# Side-chain substitutions in a minibinder against a Lentimicrobium DUF2225 protein

The target was a DUF2225 domain-containing protein from Lentimicrobium. Its modelled binding site was formed largely by loops, with smaller contributions from strands and helices, and offered both hydrophobic and charged side chains.

Target sequence: MIISNPMIVHCPKCGQKHQKMNLASGNTFGGIFWSDGSYIAPMLPDLPVFTRCAQCSQIFNSLKAESEEAAGFDEAQDLPEVEHLSREDIEEALDSGVFEDAGDEKLLRISLWQKMNRHPWKNEEPVPAPDDPGYHKNAEALIALLNGPDSESLIRKAELYRNLGKFDQCIATLQKISDSLVKTYKNQLEKACRSQKSGTICIS

The starting design was a 74-residue minibinder that faced the site with two helices joined by a loop.

Starting sequence: GLSPEERLELFKQYLKFIVKDIKRKFKEYGPNDKAALKERLRMAADDMGVDVDEFFGPDDPFPFIDFDDFDDDD

All structures and binding outcomes described here were computed, and none was measured. Each mutant was made from the current lead, initially the starting design, and compared with it. Substitutions were carried forward only when the mutant became the new lead.

## Helix 1 and the target's N-terminal patch

The first mutant carried Y29N. At the end of helix 1, binder Y29 had rested against target W34, S38, I40 and H119. In silico, the substitution did not appreciably alter affinity, and it was not kept. The mutant could not be placed reliably on the target, so its contacts offered no explanation, and the result was weak evidence that the ring was dispensable.

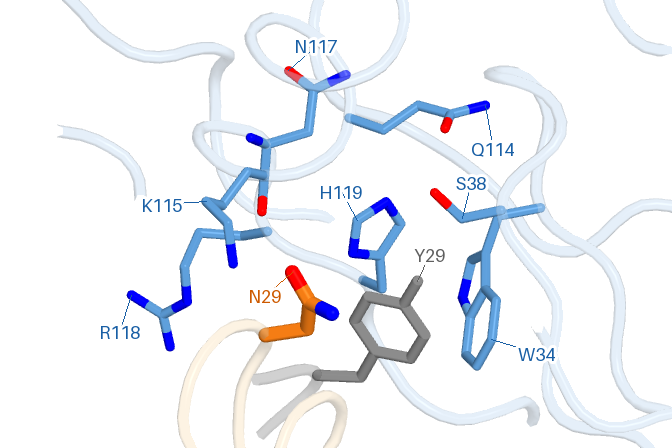
Binder Y29N near target W34, S38 and H119, with the old side chain in gray, the new one in orange and target residues in blue. Here and below, any dashes link polar atoms that lie close in one sampled model; the discussion ignores those that don't recur across predictions.

L10F enlarged a leucine early in helix 1 that had contacted target I3. In this model, it appeared to leave the binder no better or worse at binding, and leucine stayed. The phenylalanine reached target F73 as well as I3, but the added hydrophobic contact apparently counted for little.

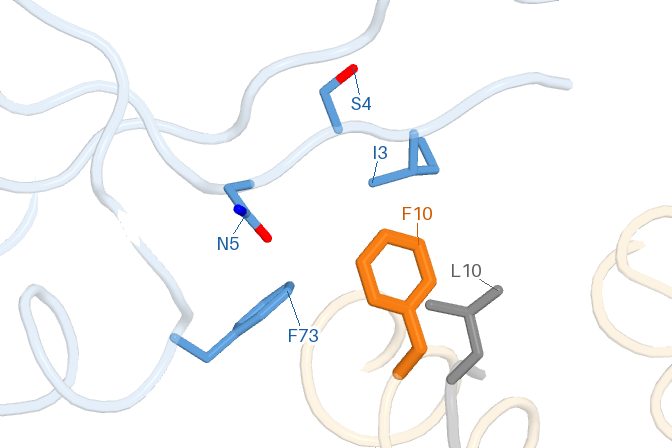
Binder L10F with target I3, S4, N5 and F73.

D47M replaced a helix 2 aspartate that had hydrogen-bonded to the backbone of target M1 and lain against target M1 and M43. The predicted outcome was a more stable complex, and the mutant became the current lead. Methionine gave up the hydrogen bond and settled against target F29, P42 and M43. In this background, covering that nonpolar patch may have outweighed the lost polar contact.

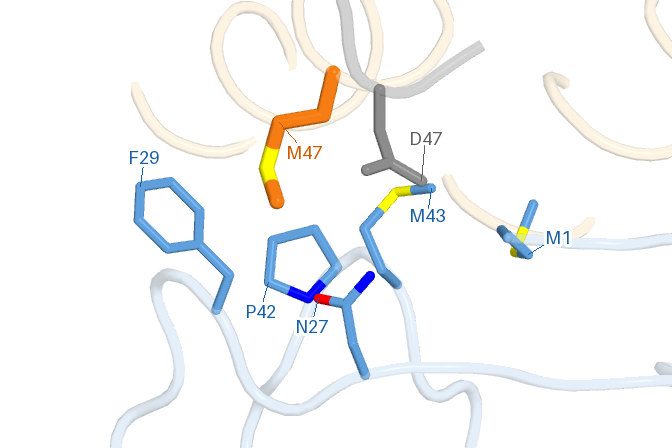
Binder D47M with target M1, N27, F29, P42 and M43.

F17R put a charge in the middle of helix 1, where phenylalanine had leaned on target M21. In silico, the substitution lowered affinity, and it was discarded. No dependable bound structure emerged, but a flexible, charged arginine was plausibly a poor replacement for an aromatic ring beside a methionine.

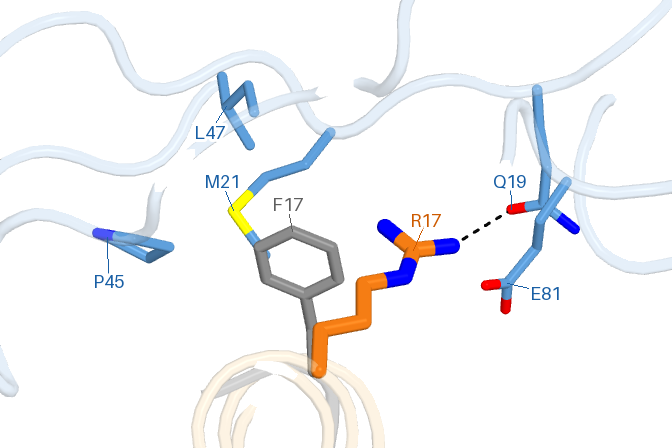
Binder F17R with target Q19, M21, P45, L47 and E81.

L10H returned to binder L10, which only grazed target I3 in the current lead. In this model, the binder appeared to bind about as well as before, and the lead was unchanged. Histidine contacted target I3, while binder I22 lost target P42 and binder D21 came close to the like-charged target D46. As with phenylalanine, the result suggested a tolerant position.

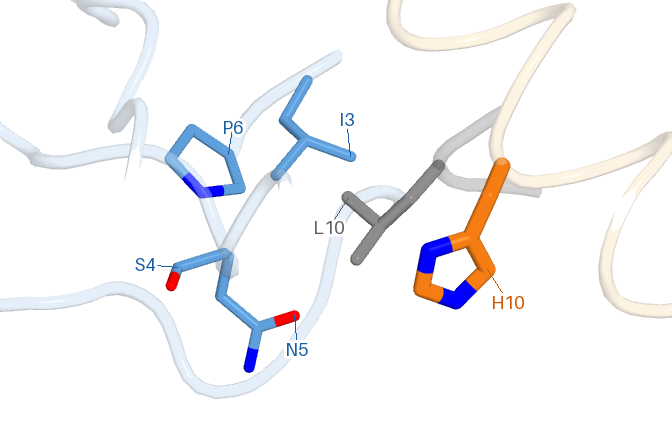
Binder L10H with target I3, S4, N5 and P6.

## The charged stretch of helix 1

The next mutant combined D21F and R24Y. Binder D21 had touched target P45 and hydrogen-bonded to the backbone of target D46. Binder R24 had lain against target H84 and hydrogen-bonded to it, despite the nearby positive charge of target K115. The computed outcome was a strongly destabilized complex, and the pair was dropped. The mutant had no well-defined placement. Exchanging hydrogen-bonding side chains for bulky rings probably disrupted this polar region, although the effects of the two substitutions could not be separated.

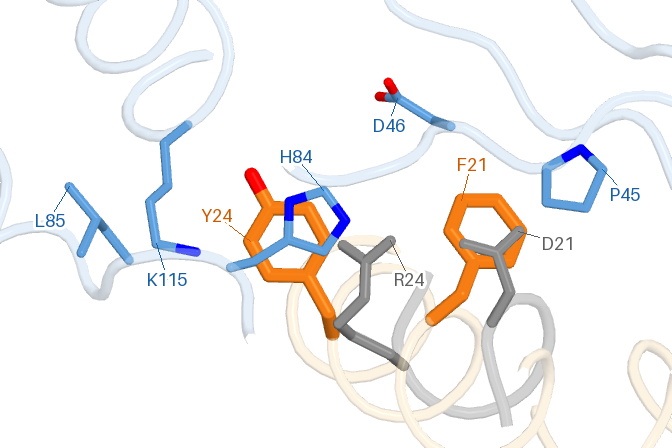
Binder D21F and R24Y with target P45, D46, H84 and K115.

R24S and R40N together shortened two arginines. Binder R24 had engaged target H84, while binder R40, on helix 2, had touched target I32 and hydrogen-bonded to the backbone of target G30. In silico, the pair lowered affinity sharply, and neither substitution was retained. The bound arrangement was uncertain, but the shorter side chains may have failed to reach their partners. Both double mutants had removed R24, which implicated that residue without isolating it.

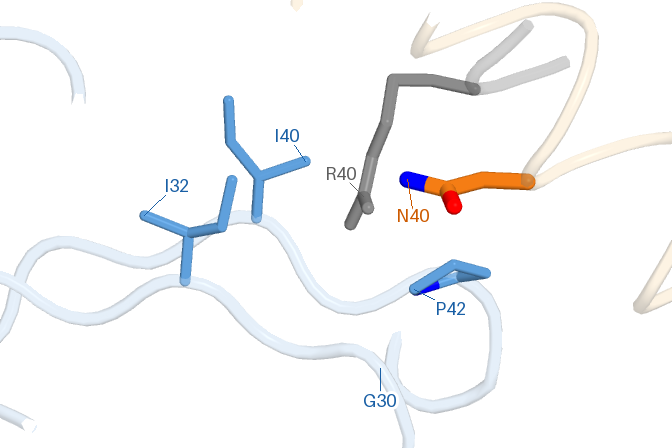
Binder R40N, with the mutant laid onto the earlier design's pose, beside target G30, I32, I40 and P42.

D21K alone reversed the charge of the aspartate that had met target P45 and the backbone of target D46. In this model, it appeared to leave the binder far worse at binding, and D21 was kept. No trustworthy complex was obtained. Lysine might have seemed a natural partner for the acidic target D46, but it cannot accept a hydrogen bond from a backbone amide. Phenylalanine cannot either, so loss of that bond was a plausible explanation for both mutants at this position.

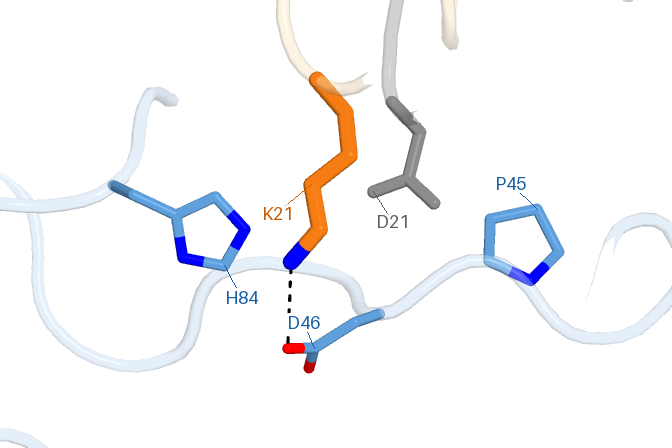
Binder D21K with target P45, D46 and H84.

## The surface around target I40 and P42

K12L was paired with I22L in helix 1. Binder K12 had made no persistent contact with the target, whereas binder I22 had rested on target P42. The predicted outcome was an essentially unchanged complex, and the current lead stood. Binder L12 also stayed clear of the target, and L22 just brushed target I40 and P42. Leucine presumably supplied enough of the nonpolar bulk of isoleucine.

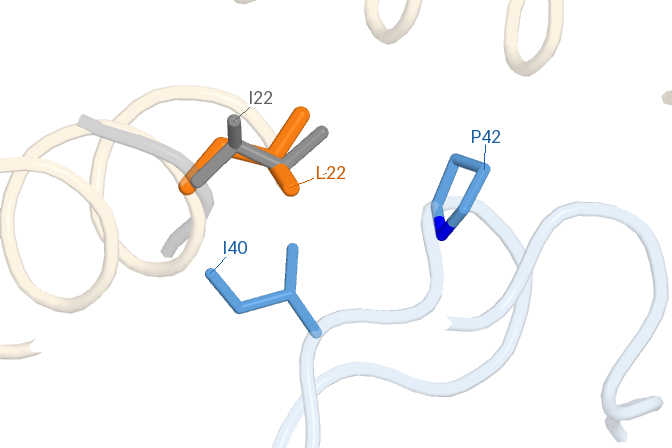
Binder I22L with target I40 and P42.

Another mutant combined F17Y with P31I. Binder F17 had contacted target M21, and binder P31, in the connecting loop, had contacted target W121. In silico, the pair raised affinity, and both substitutions entered the current lead. Y17 lay against target M21, P45 and L47, while I31 spanned target W34 and W121. Binder A36 and R40 also gained target W121, and binder A44 gained target P42. Against this, binder K20 lost its salt bridge to target E83, and binder I22 lost target P42. Fuller enclosure of the tryptophan may have helped, but this mutant alone could not assign credit to either substitution.

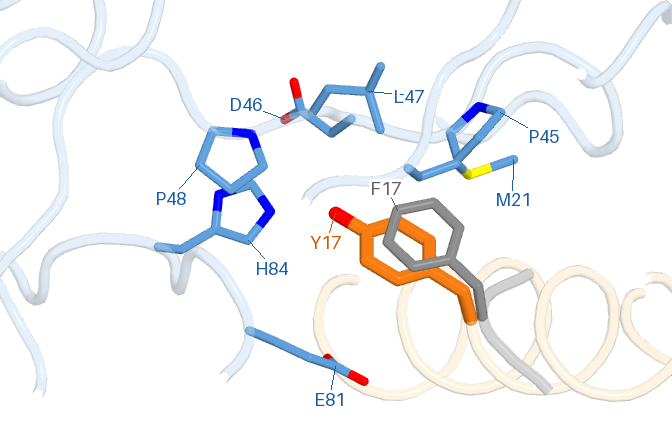
Binder F17Y with target M21, P45 and L47.

M47D restored the original aspartate in place of the methionine that had covered target F29, P42 and M43. In this model, the reversion appeared to leave the binder better at binding, and the mutant became the current lead. D47 regained its contacts with target M1 and M43, including the M1 backbone hydrogen bond, and added a hydrogen bond to target N27. Binder Y14 reached target M1, binder I18 reached target P42, and the salt bridge from binder K20 to target E83 returned. Binder Y29, I31 and R40 lost contacts with target S38, W34 and G30, respectively. Because the exchange had been favored in both directions, the preference at position 47 probably depended on the background, which now included Y17 and I31.

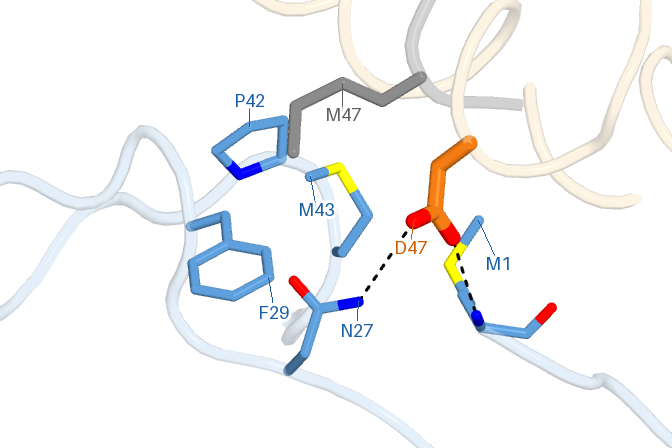
Binder M47D with target M1, N27, F29, P42 and M43.

I22G removed a side chain that by then rested on target I40. The computed outcome was a less stable complex, and isoleucine was retained. Glycine made no lasting contact with the target. Binder D21 stopped nestling against target D46, and binder D47 lost its bond to target N27. A new salt bridge from binder R24 to target D46 and a contact from binder M43 to target F29 did not compensate. Unlike leucine, glycine probably left a gap and may have loosened the helix.

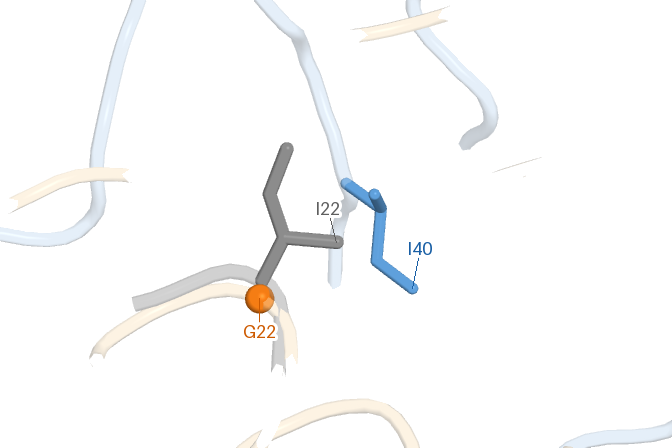
Binder I22G with target I40.

R40M replaced the helix 2 arginine, which now touched target I32 and P42 without hydrogen-bonding to the target. In silico, the substitution raised affinity, and the mutant became the current lead. Methionine lay against target I40 and P42, where a long, uncharged side chain probably suited the nonpolar surface better. The asparagine tried earlier was short and polar, although its effect had been confounded with that of R24S.

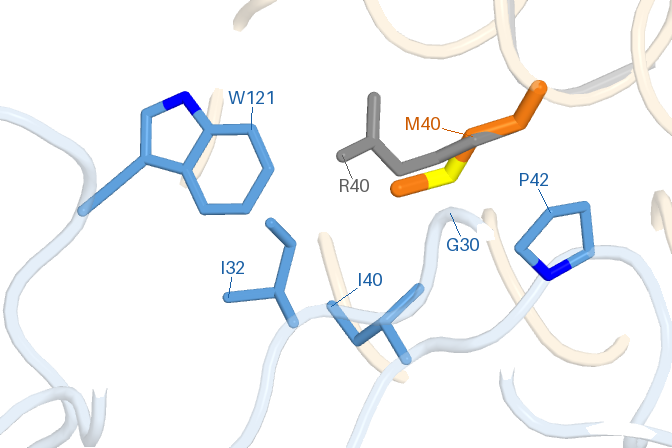
Binder R40M with target G30, I32, I40, P42 and W121.

## The connecting loop and the N-terminal part of helix 1

D33I altered a loop aspartate that had touched and hydrogen-bonded to target W121 and formed a salt bridge with target K122. In this model, it appeared to leave the binder much worse at binding, and it was rejected. Isoleucine still touched W121 but made neither polar interaction, suggesting that hydrophobic contact could not stand in for the carboxylate.

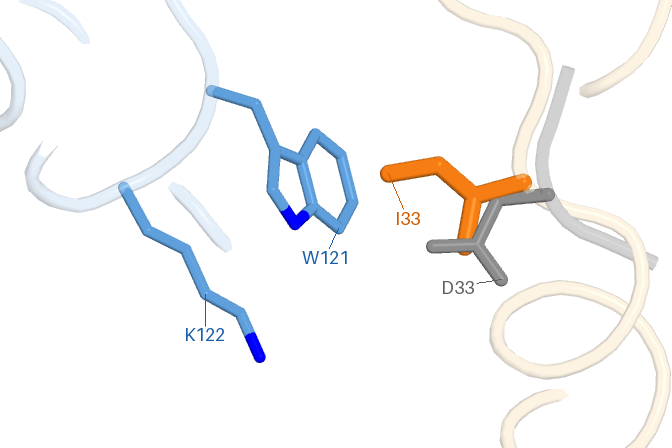
Binder D33I with target W121 and K122.

Y17F removed the hydroxyl from a tyrosine that had hydrogen-bonded to target Q19 and rested on target M21. The predicted outcome was a complex of about the same stability, so tyrosine stayed. Phenylalanine kept the M21 contact, which, together with F17R, suggested that the ring mattered more than the hydrogen bond. The result also pointed to P31I as the likelier source of the earlier joint gain, although the background had since changed.

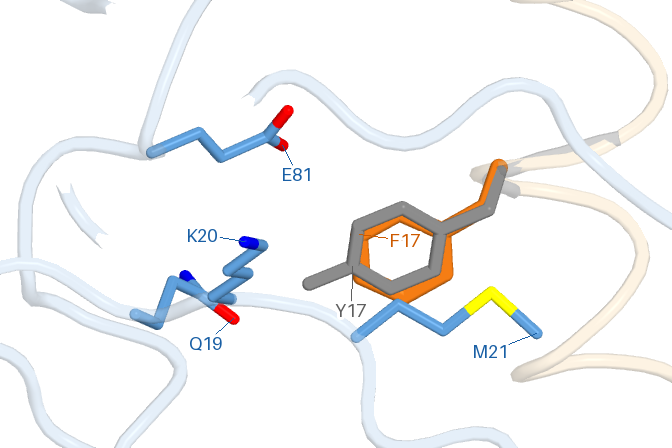
Binder Y17F with target Q19, M21 and E81.

I31M exchanged the loop isoleucine that had contacted target W121. In silico, the substitution lowered affinity, and it was not adopted. Methionine touched both target W34 and W121, so the contacts did not explain the loss. A more rigid, branched side chain may have held the loop better.

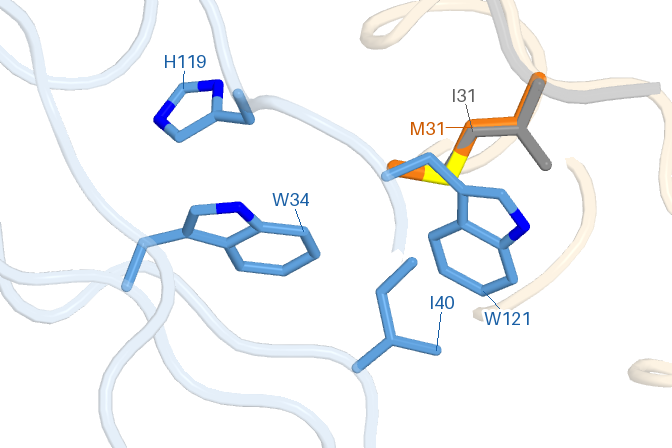
Binder I31M with target W34, I40, H119 and W121.

L10I changed the branching of binder L10, which by then lay against target I3 and F73. In this model, binding appeared neither better nor worse, and leucine remained. Isoleucine only skimmed target I3. Neither added nor reduced contact had mattered at this position, suggesting that it contributed little.

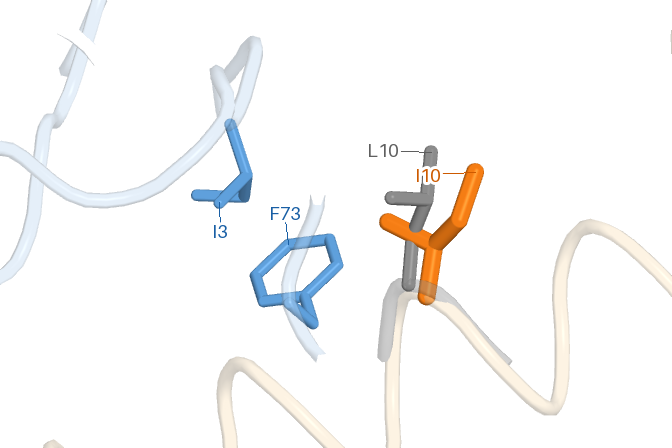
Binder L10I with target I3 and F73.

Q13L replaced a helix 1 glutamine that had leaned on target F73. The computed outcome was a complex of similar stability, and the substitution was not kept. Leucine preserved the F73 contact. Binder Y14 gained target I2 and a hydrogen bond to the backbone of target I3, and binder Y17 also reached I3. However, Y14 lost target M21 and its bond to the backbone of target P42, and binder L10 lost target F73. These gains and losses may have roughly cancelled.

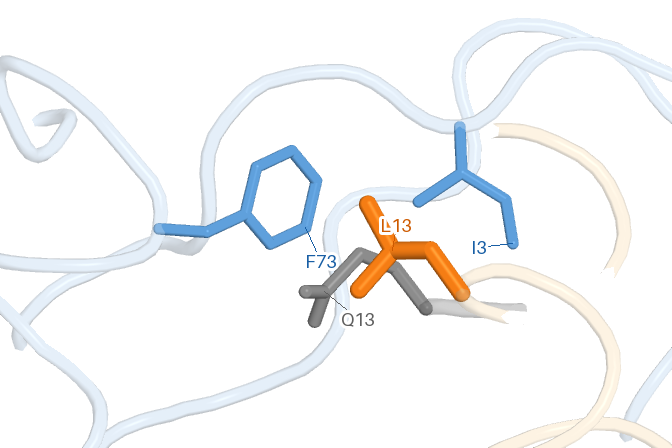
Binder Q13L with target I3 and F73.

## The interface as a whole

The best design overall was the lead established by R40M. It differed from the start by F17Y, P31I and R40M, with position 47 restored to aspartate. It was predicted to bind far better than the starting design, and its interface was modelled with confidence.

Final sequence: GLSPEERLELFKQYLKYIVKDIKRKFKEYGINDKAALKEMLRMAADDMGVDVDEFFGPDDPFPFIDFDDFDDDD

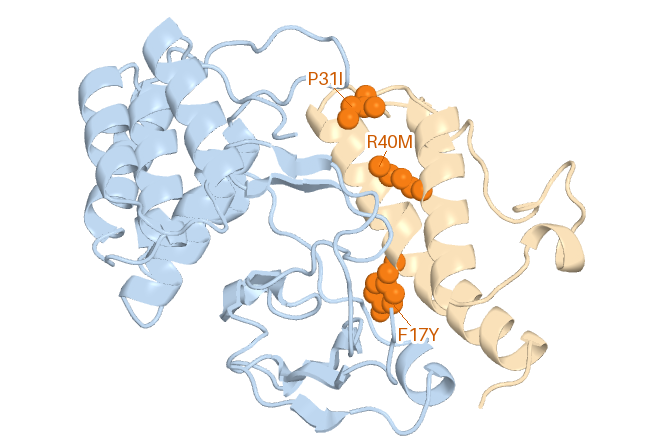
The whole final complex, with the target in pale blue, the binder in pale orange and the side chains that differ from the start as orange spheres.

The predictions favored a binder that covered the target's nonpolar surface with an aromatic ring at position 17 against target M21, an aliphatic side chain at 22 against target I40, and methionine at 40 over target I40 and P42. Binder Y14, I18, F26 and M43 extended this hydrophobic face but were never varied. Around target W121, the predictions favored isoleucine at binder position 31 and aspartate at 33, the latter also pairing with target K122.

Elsewhere, the favored polar residues were binder D21 at the backbone of target D46 and, less certainly, binder R24 at target H84. Aspartate was preferred at binder position 47 once Y17 and I31 were present. Binder K20, K25 and E28 supplied salt bridges whose importance went untested, while positions 10, 12 and 13 tolerated the substitutions tried without benefit. The predictions argued most strongly against replacing binder D21 or D33, or shortening both arginines together, and they also disfavored arginine at 17, glycine at 22 and methionine at 31.